# Shaping a minibinder against a PqqD family chaperone

The target is a lasso peptide biosynthesis PqqD family chaperone from Paenibacillaceae.

Target sequence: MSASNLLLTGFVSQCPGNIVSDMDGEKVMLSVQNGKYYNLGETGGRIWDLIGSSTPIAGILSALTAEYEVDHNECKENMLSFLNHLHHHQLITFSNAEGQ

Starting binder sequence: MSSSSSSNRRRLEFSEDIPPERMKRLFYRALEMIRNGELEMSEEEFDRAFDMFEDWFRENDPEFYRIVKRRRKRARKILRAFLRARARQ

The predicted pose of the binder on its target:
């Protein structure tokens, strides 16, 4: 599957059916579909919580920069890389339109 | 100093390695999600997930593996009840 860069104008949402546990602010996950376990870490776990329903990617960036007051472009690049990894592993869905 | 911008030390991570000490908590979280109706999975997906738990604990914590097998049986009953309730709605 060709994993394109996700666009800030798009929306992402958790795929259902994954088992996720929060351990001292870090999240670990079991993906039944992939037959794999994943460590999302603390900040990745925060992103996971933000996308429990269809969520604009730009909104995720806004939440992260508001919480951490870090360089906006660095945060954006790291966030998009993380989301691309989740998408590549089929852990999230991406949509160009709201509410799909 | 106390409001350091070095919050970058909590940089984004994504790996396929899960710390062993966290497997029991992941297992108990799975049981809780089933009990609360929070998991949207078929019985086939349930079996795949719990096969993964059984395989891991059989290899890494055989004593706890007996608990996993016992709790799986109860968890399946609970899941079936939720699936039947959803089918009627």
């Amino acid at each position: 599957m060709s994993a394109s860069n996700l666009l800030l104008t798009g929306f992402v949402s958790q795929c259902p059916g994954n088992i996720v546990s929060d351990m001292d602010g870090e999240k670990v996950m079991l993906s039944v579909q992939n037959g794999k376990y994943y460590n999302l870490g603390e900040t990745g776990g925060r992103i996971w919580d933000l996308i429990g329903s269809s969520t604009p990617i730009a909104g995720i960036l806004s939440a992260l920069t508001a919480e951490y007051e870090v360089d906006h472009n660095e945060c954006k690049e790291n966030m998009l890389s993380f989301l691309n990894h989740l998408h590549h592993h089929q852990l999230i869905t991406f949509s160009n339109a709201e509410g799909q | 100093m106390s409001s350091s911008s070095s919050s970058n030390r909590r940089r984004l991570e994504f790996s396929e390695d899960i710390p062993p000490e966290r497997m029991k908590r992941l297992f108990y979280r799975a049981l809780e999600m089933i009990r609360n109706g929070e998991l949207e999975m078929s019985e086939e997906e349930f079996d795949r997930a719990f096969d993964m738990f059984e395989d891991w604990f059989r290899e890494n914590d055989p004593e706890f593996y007996r608990i996993v097998k016992r709790r799986r049986k109860r968890a399946r009953k609970i899941l079936r009840a939720f699936l039947r309730a959803r089918a009627r709605q």

All structures and binding effects described here are computed, and none has been measured in an experiment.

## The binder's N-terminal loop

Round 1 makes L12V+A49I in the binder, and predicted affinity is essentially unchanged. In the N-terminal loop, valine meets the same target residues as leucine: T43, I47, N78 and F82. On helix 2, isoleucine rests against target L30 and V32, which alanine only grazes, but neighboring binder R48 lets go of V32. With gains and losses elsewhere too, the contacts seem to be redistributed. The starting design remains the baseline.

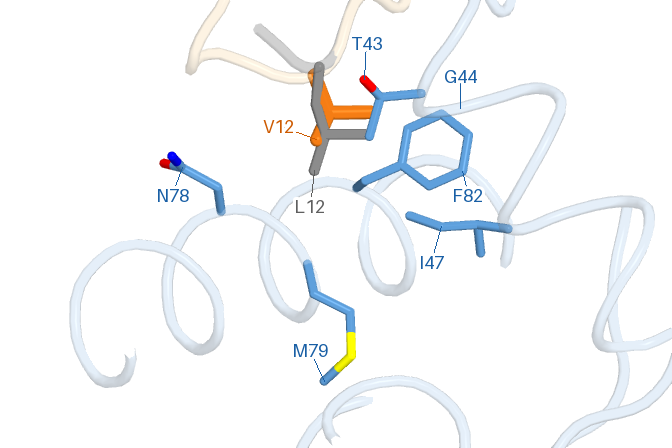
L12V among target T43, I47, N78 and F82, with the old side chain in gray, the new one in orange and target residues in blue. These views use one predicted model apiece and draw its polar contacts as dashes; the description keeps to bonds found in a majority of the models.

Round 2, R11Y+M41L, also leaves computed binding level. Binder R11 has no lasting partner, whereas tyrosine lies against target T43 and V70, with a backbone hydrogen bond to T43. Between the binder's helices, L41 makes firmer contact with target V32 than methionine does. The added contacts bring no evident return, and neither mutation is kept.

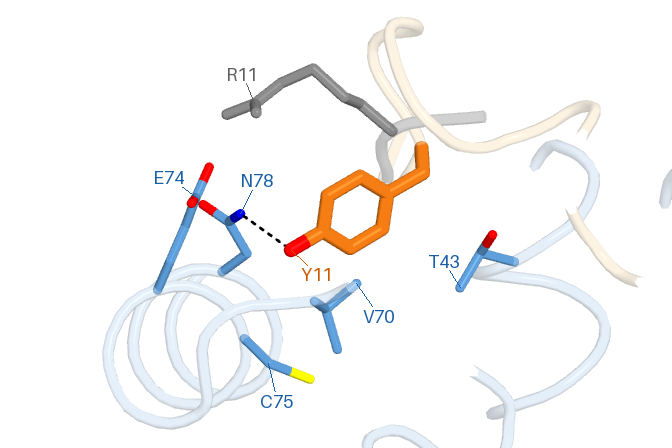
R11Y beside target T43, V70, E74 and N78.

In round 3, L12A increases predicted affinity. Alanine keeps target T43 and F82, gives up I47, and trades packing against N78 for a backbone hydrogen bond to it. Elsewhere, binder R10 reaches target Y68 and binder R25 forms a salt bridge with target D24. A methyl group may let the loop settle against the target's helices in a way that the branched leucine and valine do not. The L12A design becomes the baseline.

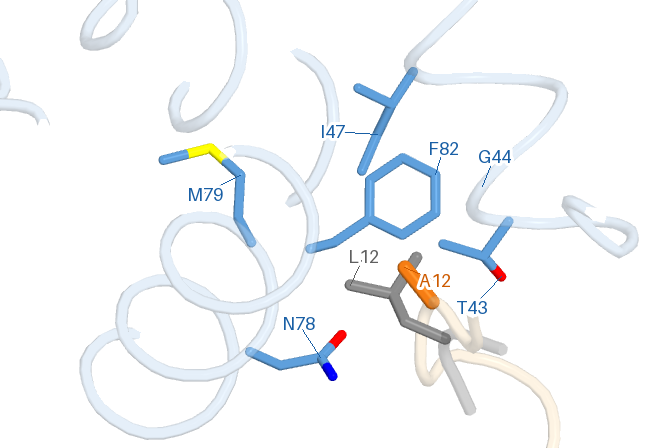
L12A with target T43, I47, N78 and F82 around it.

R10I, in round 4, makes no appreciable difference to predicted affinity. The baseline arginine touches target Y68 and V70 and has a backbone hydrogen bond to T43. Isoleucine loses that bond but covers T43, L64, Y68 and V70, a largely hydrophobic patch. The salt bridge from binder R25 to target D24 also disappears, possibly offsetting the extra packing. R10 stays.

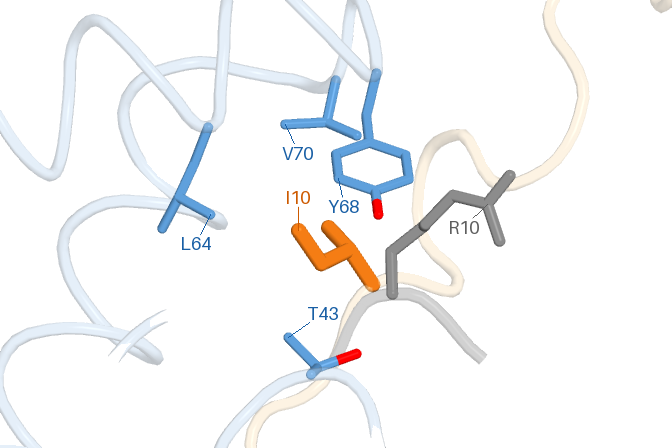
R10I facing target T43, L64, Y68 and V70.

Round 5 brings E16W+L39I, and computed binding goes down sharply. Binder E16 pairs with the positive charge of target K36 and leans on Y38; tryptophan does neither and merely brushes Y37. Farther along the loop, binder R10 and A12 both lose target T43. Binder I39, meanwhile, keeps leucine's contact with target I19 and adds G17. The losses make E16W the likelier cause, though the pair is not separated. Both are discarded.

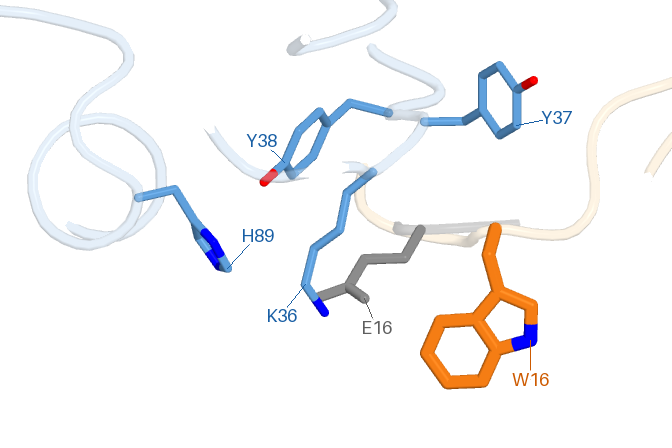
E16W near target K36, Y37, Y38 and H89.

## Helix 1 and the target's strands

Round 6 tests L26F, which is computed to be favorable. From helix 1, leucine touches target I19, V28 and Y37. Phenylalanine retains these and extends to target S21, M23, M29 and L30. The strands offer a broad, mostly nonpolar surface here, and a flat aromatic ring probably covers it more completely than leucine can. L26F joins the baseline.

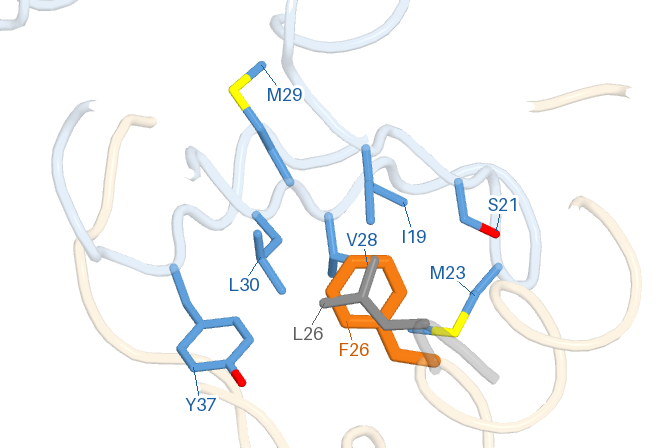
L26F against target I19, S21, M23, V28, M29, L30 and Y37.

With D17Y+A30F in round 7, computed binding goes up. Loop residue D17 is only marginally in contact with target N39, while Y17 makes a backbone hydrogen bond to it, so any benefit there may come through the loop's conformation. On helix 1, A30 has no steady partner, but F30 reaches the hydrophobic side chain of target I19. Either mutation or both could be responsible, and both are carried forward.

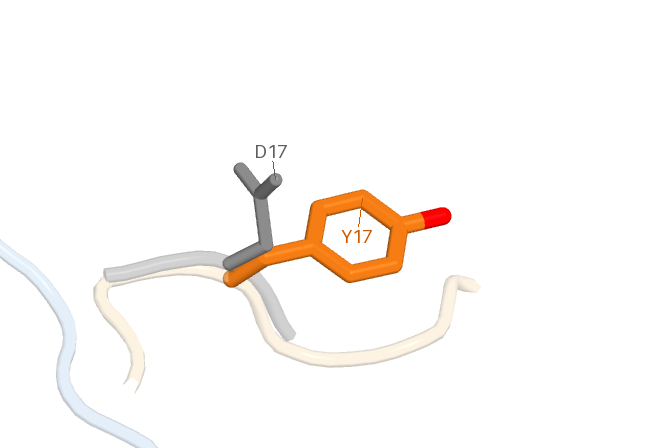
D17Y in the binder, with no target residue near enough to be drawn.

In round 8 the binder takes M23A, and predicted affinity decreases. This helix 1 methionine lies against the ring of target Y37, and alanine is left without a consistent contact. No other contact changes, which suggests that the long, flexible side chain is useful for covering that ring. The baseline keeps its methionine.

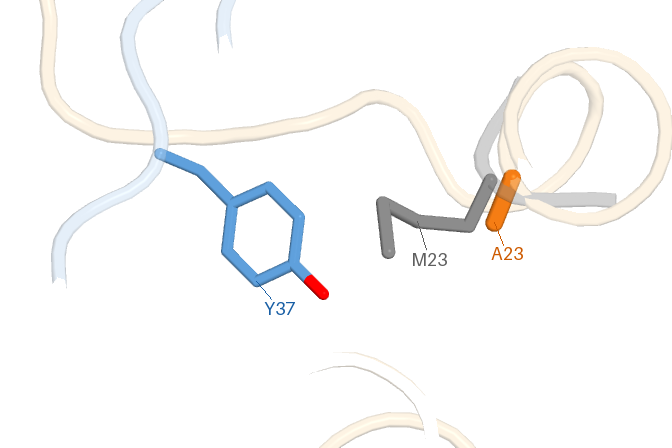
Binder mutation M23A next to target Y37.

## Contacts across the loops and both helices

Round 9 combines R11Y+F53L, with little effect on computed binding. Binder R11 now touches target N78; tyrosine keeps that contact, adds V70 and E74, and hydrogen-bonds to E74. On helix 2, L53 preserves phenylalanine's contact with target L30 and its backbone hydrogen bond to Y37, and also packs against Y37. Binder F26, however, loses target M29 and Y37, so gains and losses may cancel. The baseline is unchanged.

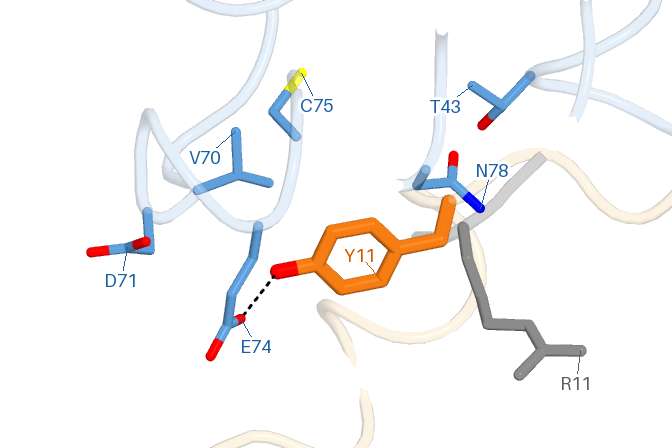
R11Y alongside target V70, D71, E74 and N78.

Predicted affinity holds steady with L39V in round 10. Leucine and valine both reach target I19 from the loop between the helices, so a shorter aliphatic side chain seems sufficient, though it is not adopted. This tolerance adds to the suspicion that tryptophan causes the loss in round 5.

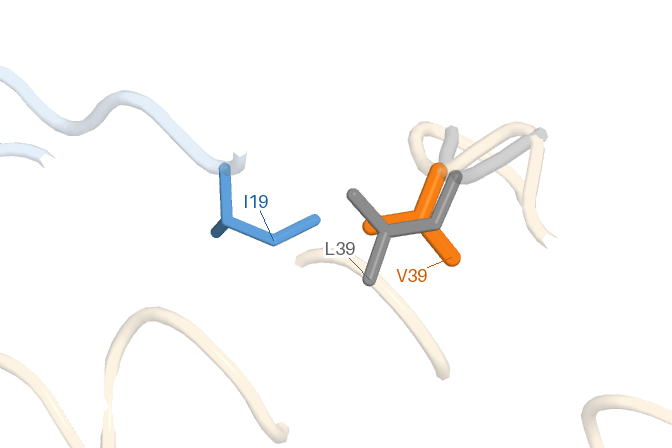
L39V beside target I19.

Round 11, R10L+F26L, is computed to be strongly unfavorable. In the loop, L10 expands arginine's contact with target Y68 to include T43, L64, V70 and C75. On helix 1, L26 retreats to target I19, V28 and Y37, releasing S21, M23, M29 and L30, and binder M41 loses target I19. Given round 6, removing the ring probably accounts for much of the drop, although R10L may contribute. Neither is retained.

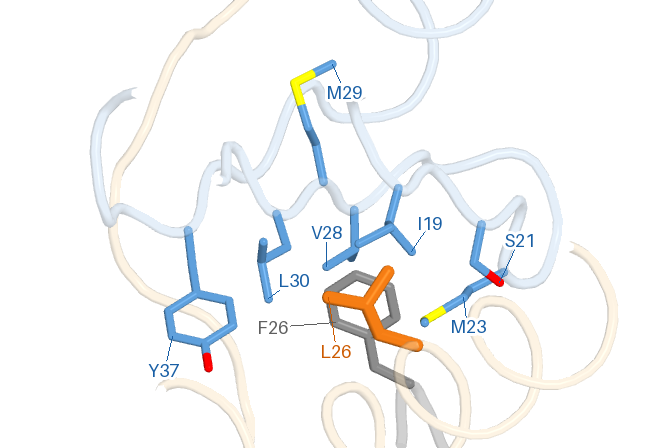
F26L with target I19, S21, M23, V28, M29, L30 and Y37.

E13L in round 12 leaves computed binding where it is. Glutamate and leucine alike only skim target N39, L40, G41 and F82. This loop side chain appears to sit mostly outside the interface, where exchanging a charge for a hydrophobic group would bury little. E13 remains.

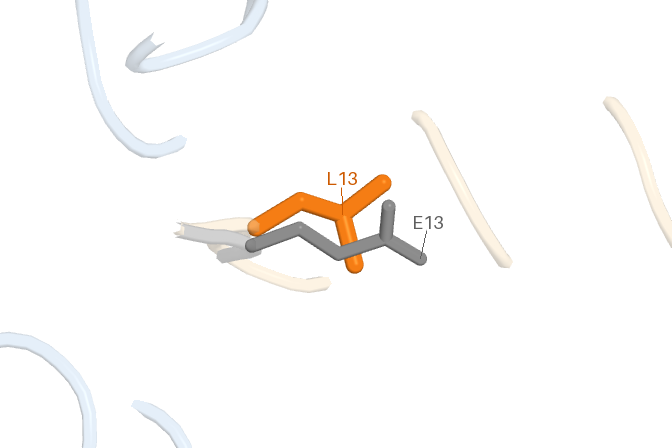
E13L in the binder, where no target residue lies close enough to show.

Round 13 tries A49V, and predicted affinity hardly moves. Alanine on helix 2 already touches target L30, and valine adds I19. There seems to be room for a somewhat larger aliphatic group but little reward for it, consistent with the isoleucine in round 1. The baseline keeps A49.

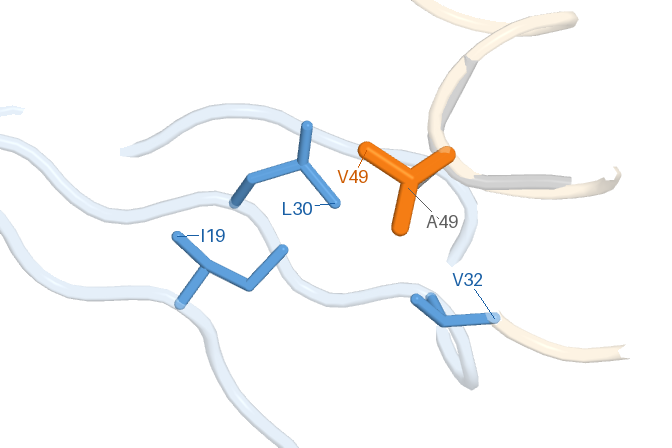
A49V near target I19, L30 and V32.

In round 14, E16Y+M33Y is computed to be neutral. Y16 gives up the salt bridge to target K36, but unlike tryptophan it holds Y38 and also packs against and hydrogen-bonds to H89. On helix 1, Y33 turns methionine's glancing approach into packing with target I19 and S21, plus hydrogen bonds to S21 and the V20 backbone. These may compensate for the missing charge pair, so the result does not show that it is dispensable. The pair is set aside.

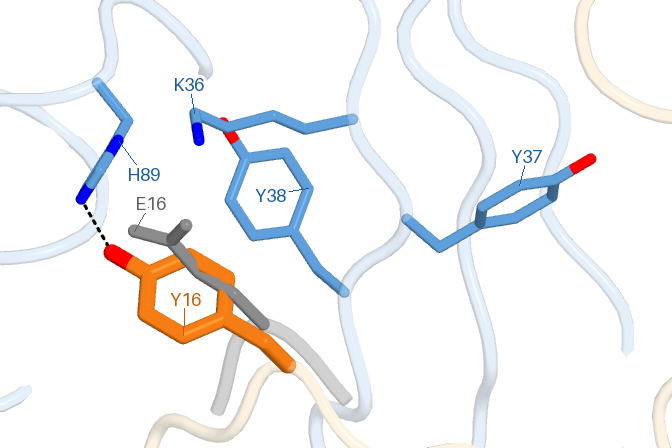
E16Y among target K36, Y37, Y38 and H89.

Round 15 introduces E13D+F30Y, with no clear shift in predicted affinity. Aspartate at binder position 13 is as peripheral as glutamate. Y30 rests on target I19 just as F30 does, suggesting that the ring supplies the contact and the hydroxyl adds little. Neither mutation goes forward.

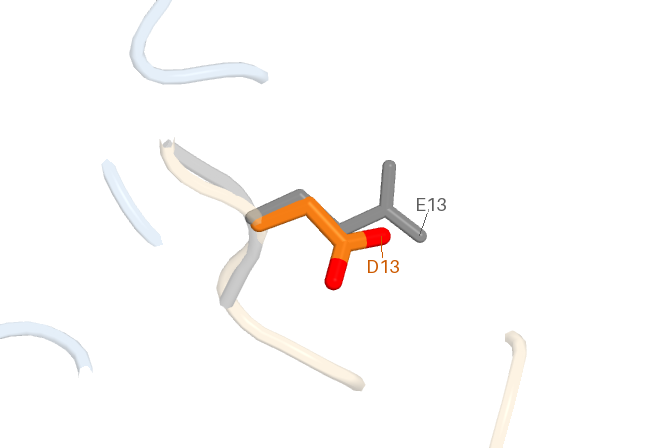
E13D in the binder, with no target residue within drawing distance.

With R29P in round 16, predicted affinity decreases steeply. Binder R29 lies across target S21 and M23, but the proline variant cannot be placed reliably on the target, so its contacts are unknown. Proline lacks the amide hydrogen needed for helical hydrogen bonding, and it plausibly distorts helix 1 between F26 and F30. Arginine stays.

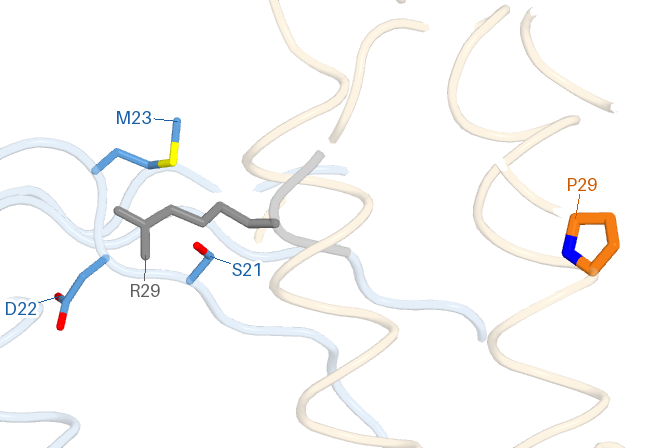
R29P laid onto the baseline's pose, near target S21, D22 and M23.

Computed binding is about the same after F53Y in round 17. Tyrosine preserves the contact with target L30 and the backbone hydrogen bond to Y37, and adds packing against Y37. Phenylalanine, leucine and tyrosine all maintain the L30 contact and that bond, which may explain the tolerance at this helix 2 position. F53 is retained.

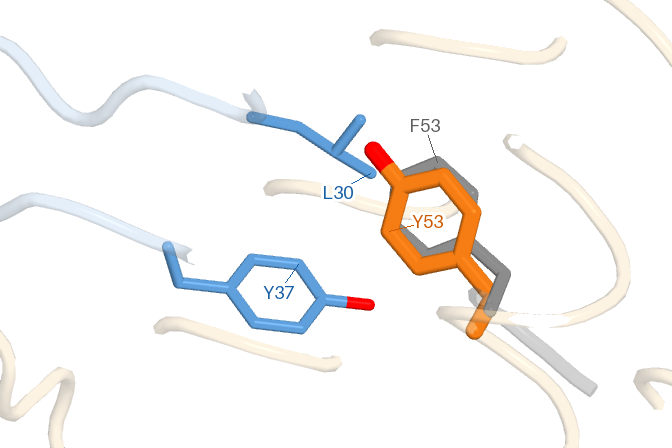
F53Y beside target L30 and Y37.

Round 18 makes E13F, and predicted affinity is effectively unaltered. Even an aromatic ring has only the fleeting contact with target N39, L40, G41 and F82 that glutamate has. As with leucine and aspartate, the side chain seems poorly placed to matter, and the baseline stands.

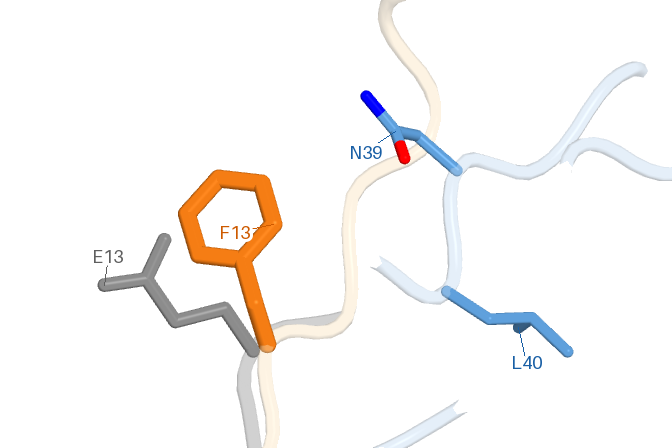
E13F near target N39 and L40.

## The interface as a whole

The best design is the one from round 7, carrying L12A+D17Y+L26F+A30F. Its computed binding is far better than that of the starting design, and its interface is modelled with confidence.

Final binder sequence: MSSSSSSNRRRAEFSEYIPPERMKRFFYRFLEMIRNGELEMSEEEFDRAFDMFEDWFRENDPEFYRIVKRRRKRARKILRAFLRARARQ

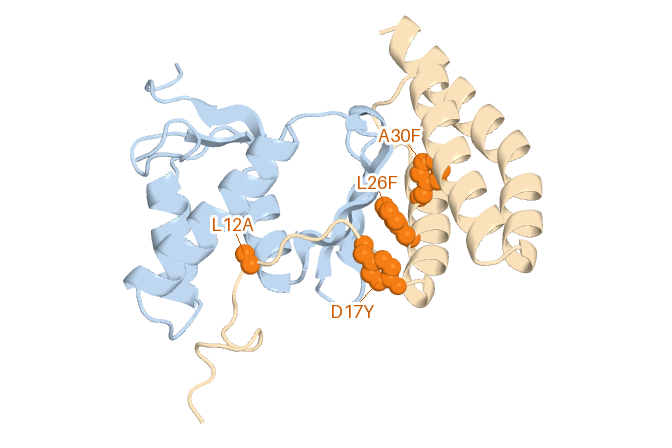
The whole final complex, with the target in pale blue, the binder in pale orange and the side chains that differ from the start as orange spheres.

The predictions favor an intact helix 1 laying large nonpolar side chains across the target's strands. Binder position 26 does better with phenylalanine than leucine, and position 23 with a methionine that reaches target Y37 than with alanine. Either phenylalanine or tyrosine at 30 covers target I19, although the gain from F30 cannot be separated from that of Y17. Helix 2 adds contacts around target L30 and Y37 through M52, F53 and W56, and tolerates the other hydrophobic side chains tried at 49 and 53.

In the N-terminal loop, the predictions favor a small residue at binder position 12, facing target T43 and F82. Position 16 appears to suit a side chain that holds target Y38 and finds a polar partner, as glutamate does with K36. Binder F14 sits among target Y38, L40, F82, H85, L86, H89 and L91, and binder S15 pairs backbone to backbone with target N39. Binder R9, R22 and R25 form salt bridges with target E74, E26 and D24, respectively. The importance of these arginines, and of F14, S15, M52 and W56, is inferred from contacts alone, since none is mutated.

The changes to avoid, on these predictions, are shrinking binder positions 23 or 26, placing proline within helix 1 at 29, and probably placing tryptophan at 16. Position 13 is indifferent to every replacement tried, and designs with extra contacts at 10, 11, 33 or 49 show no gain in predicted affinity.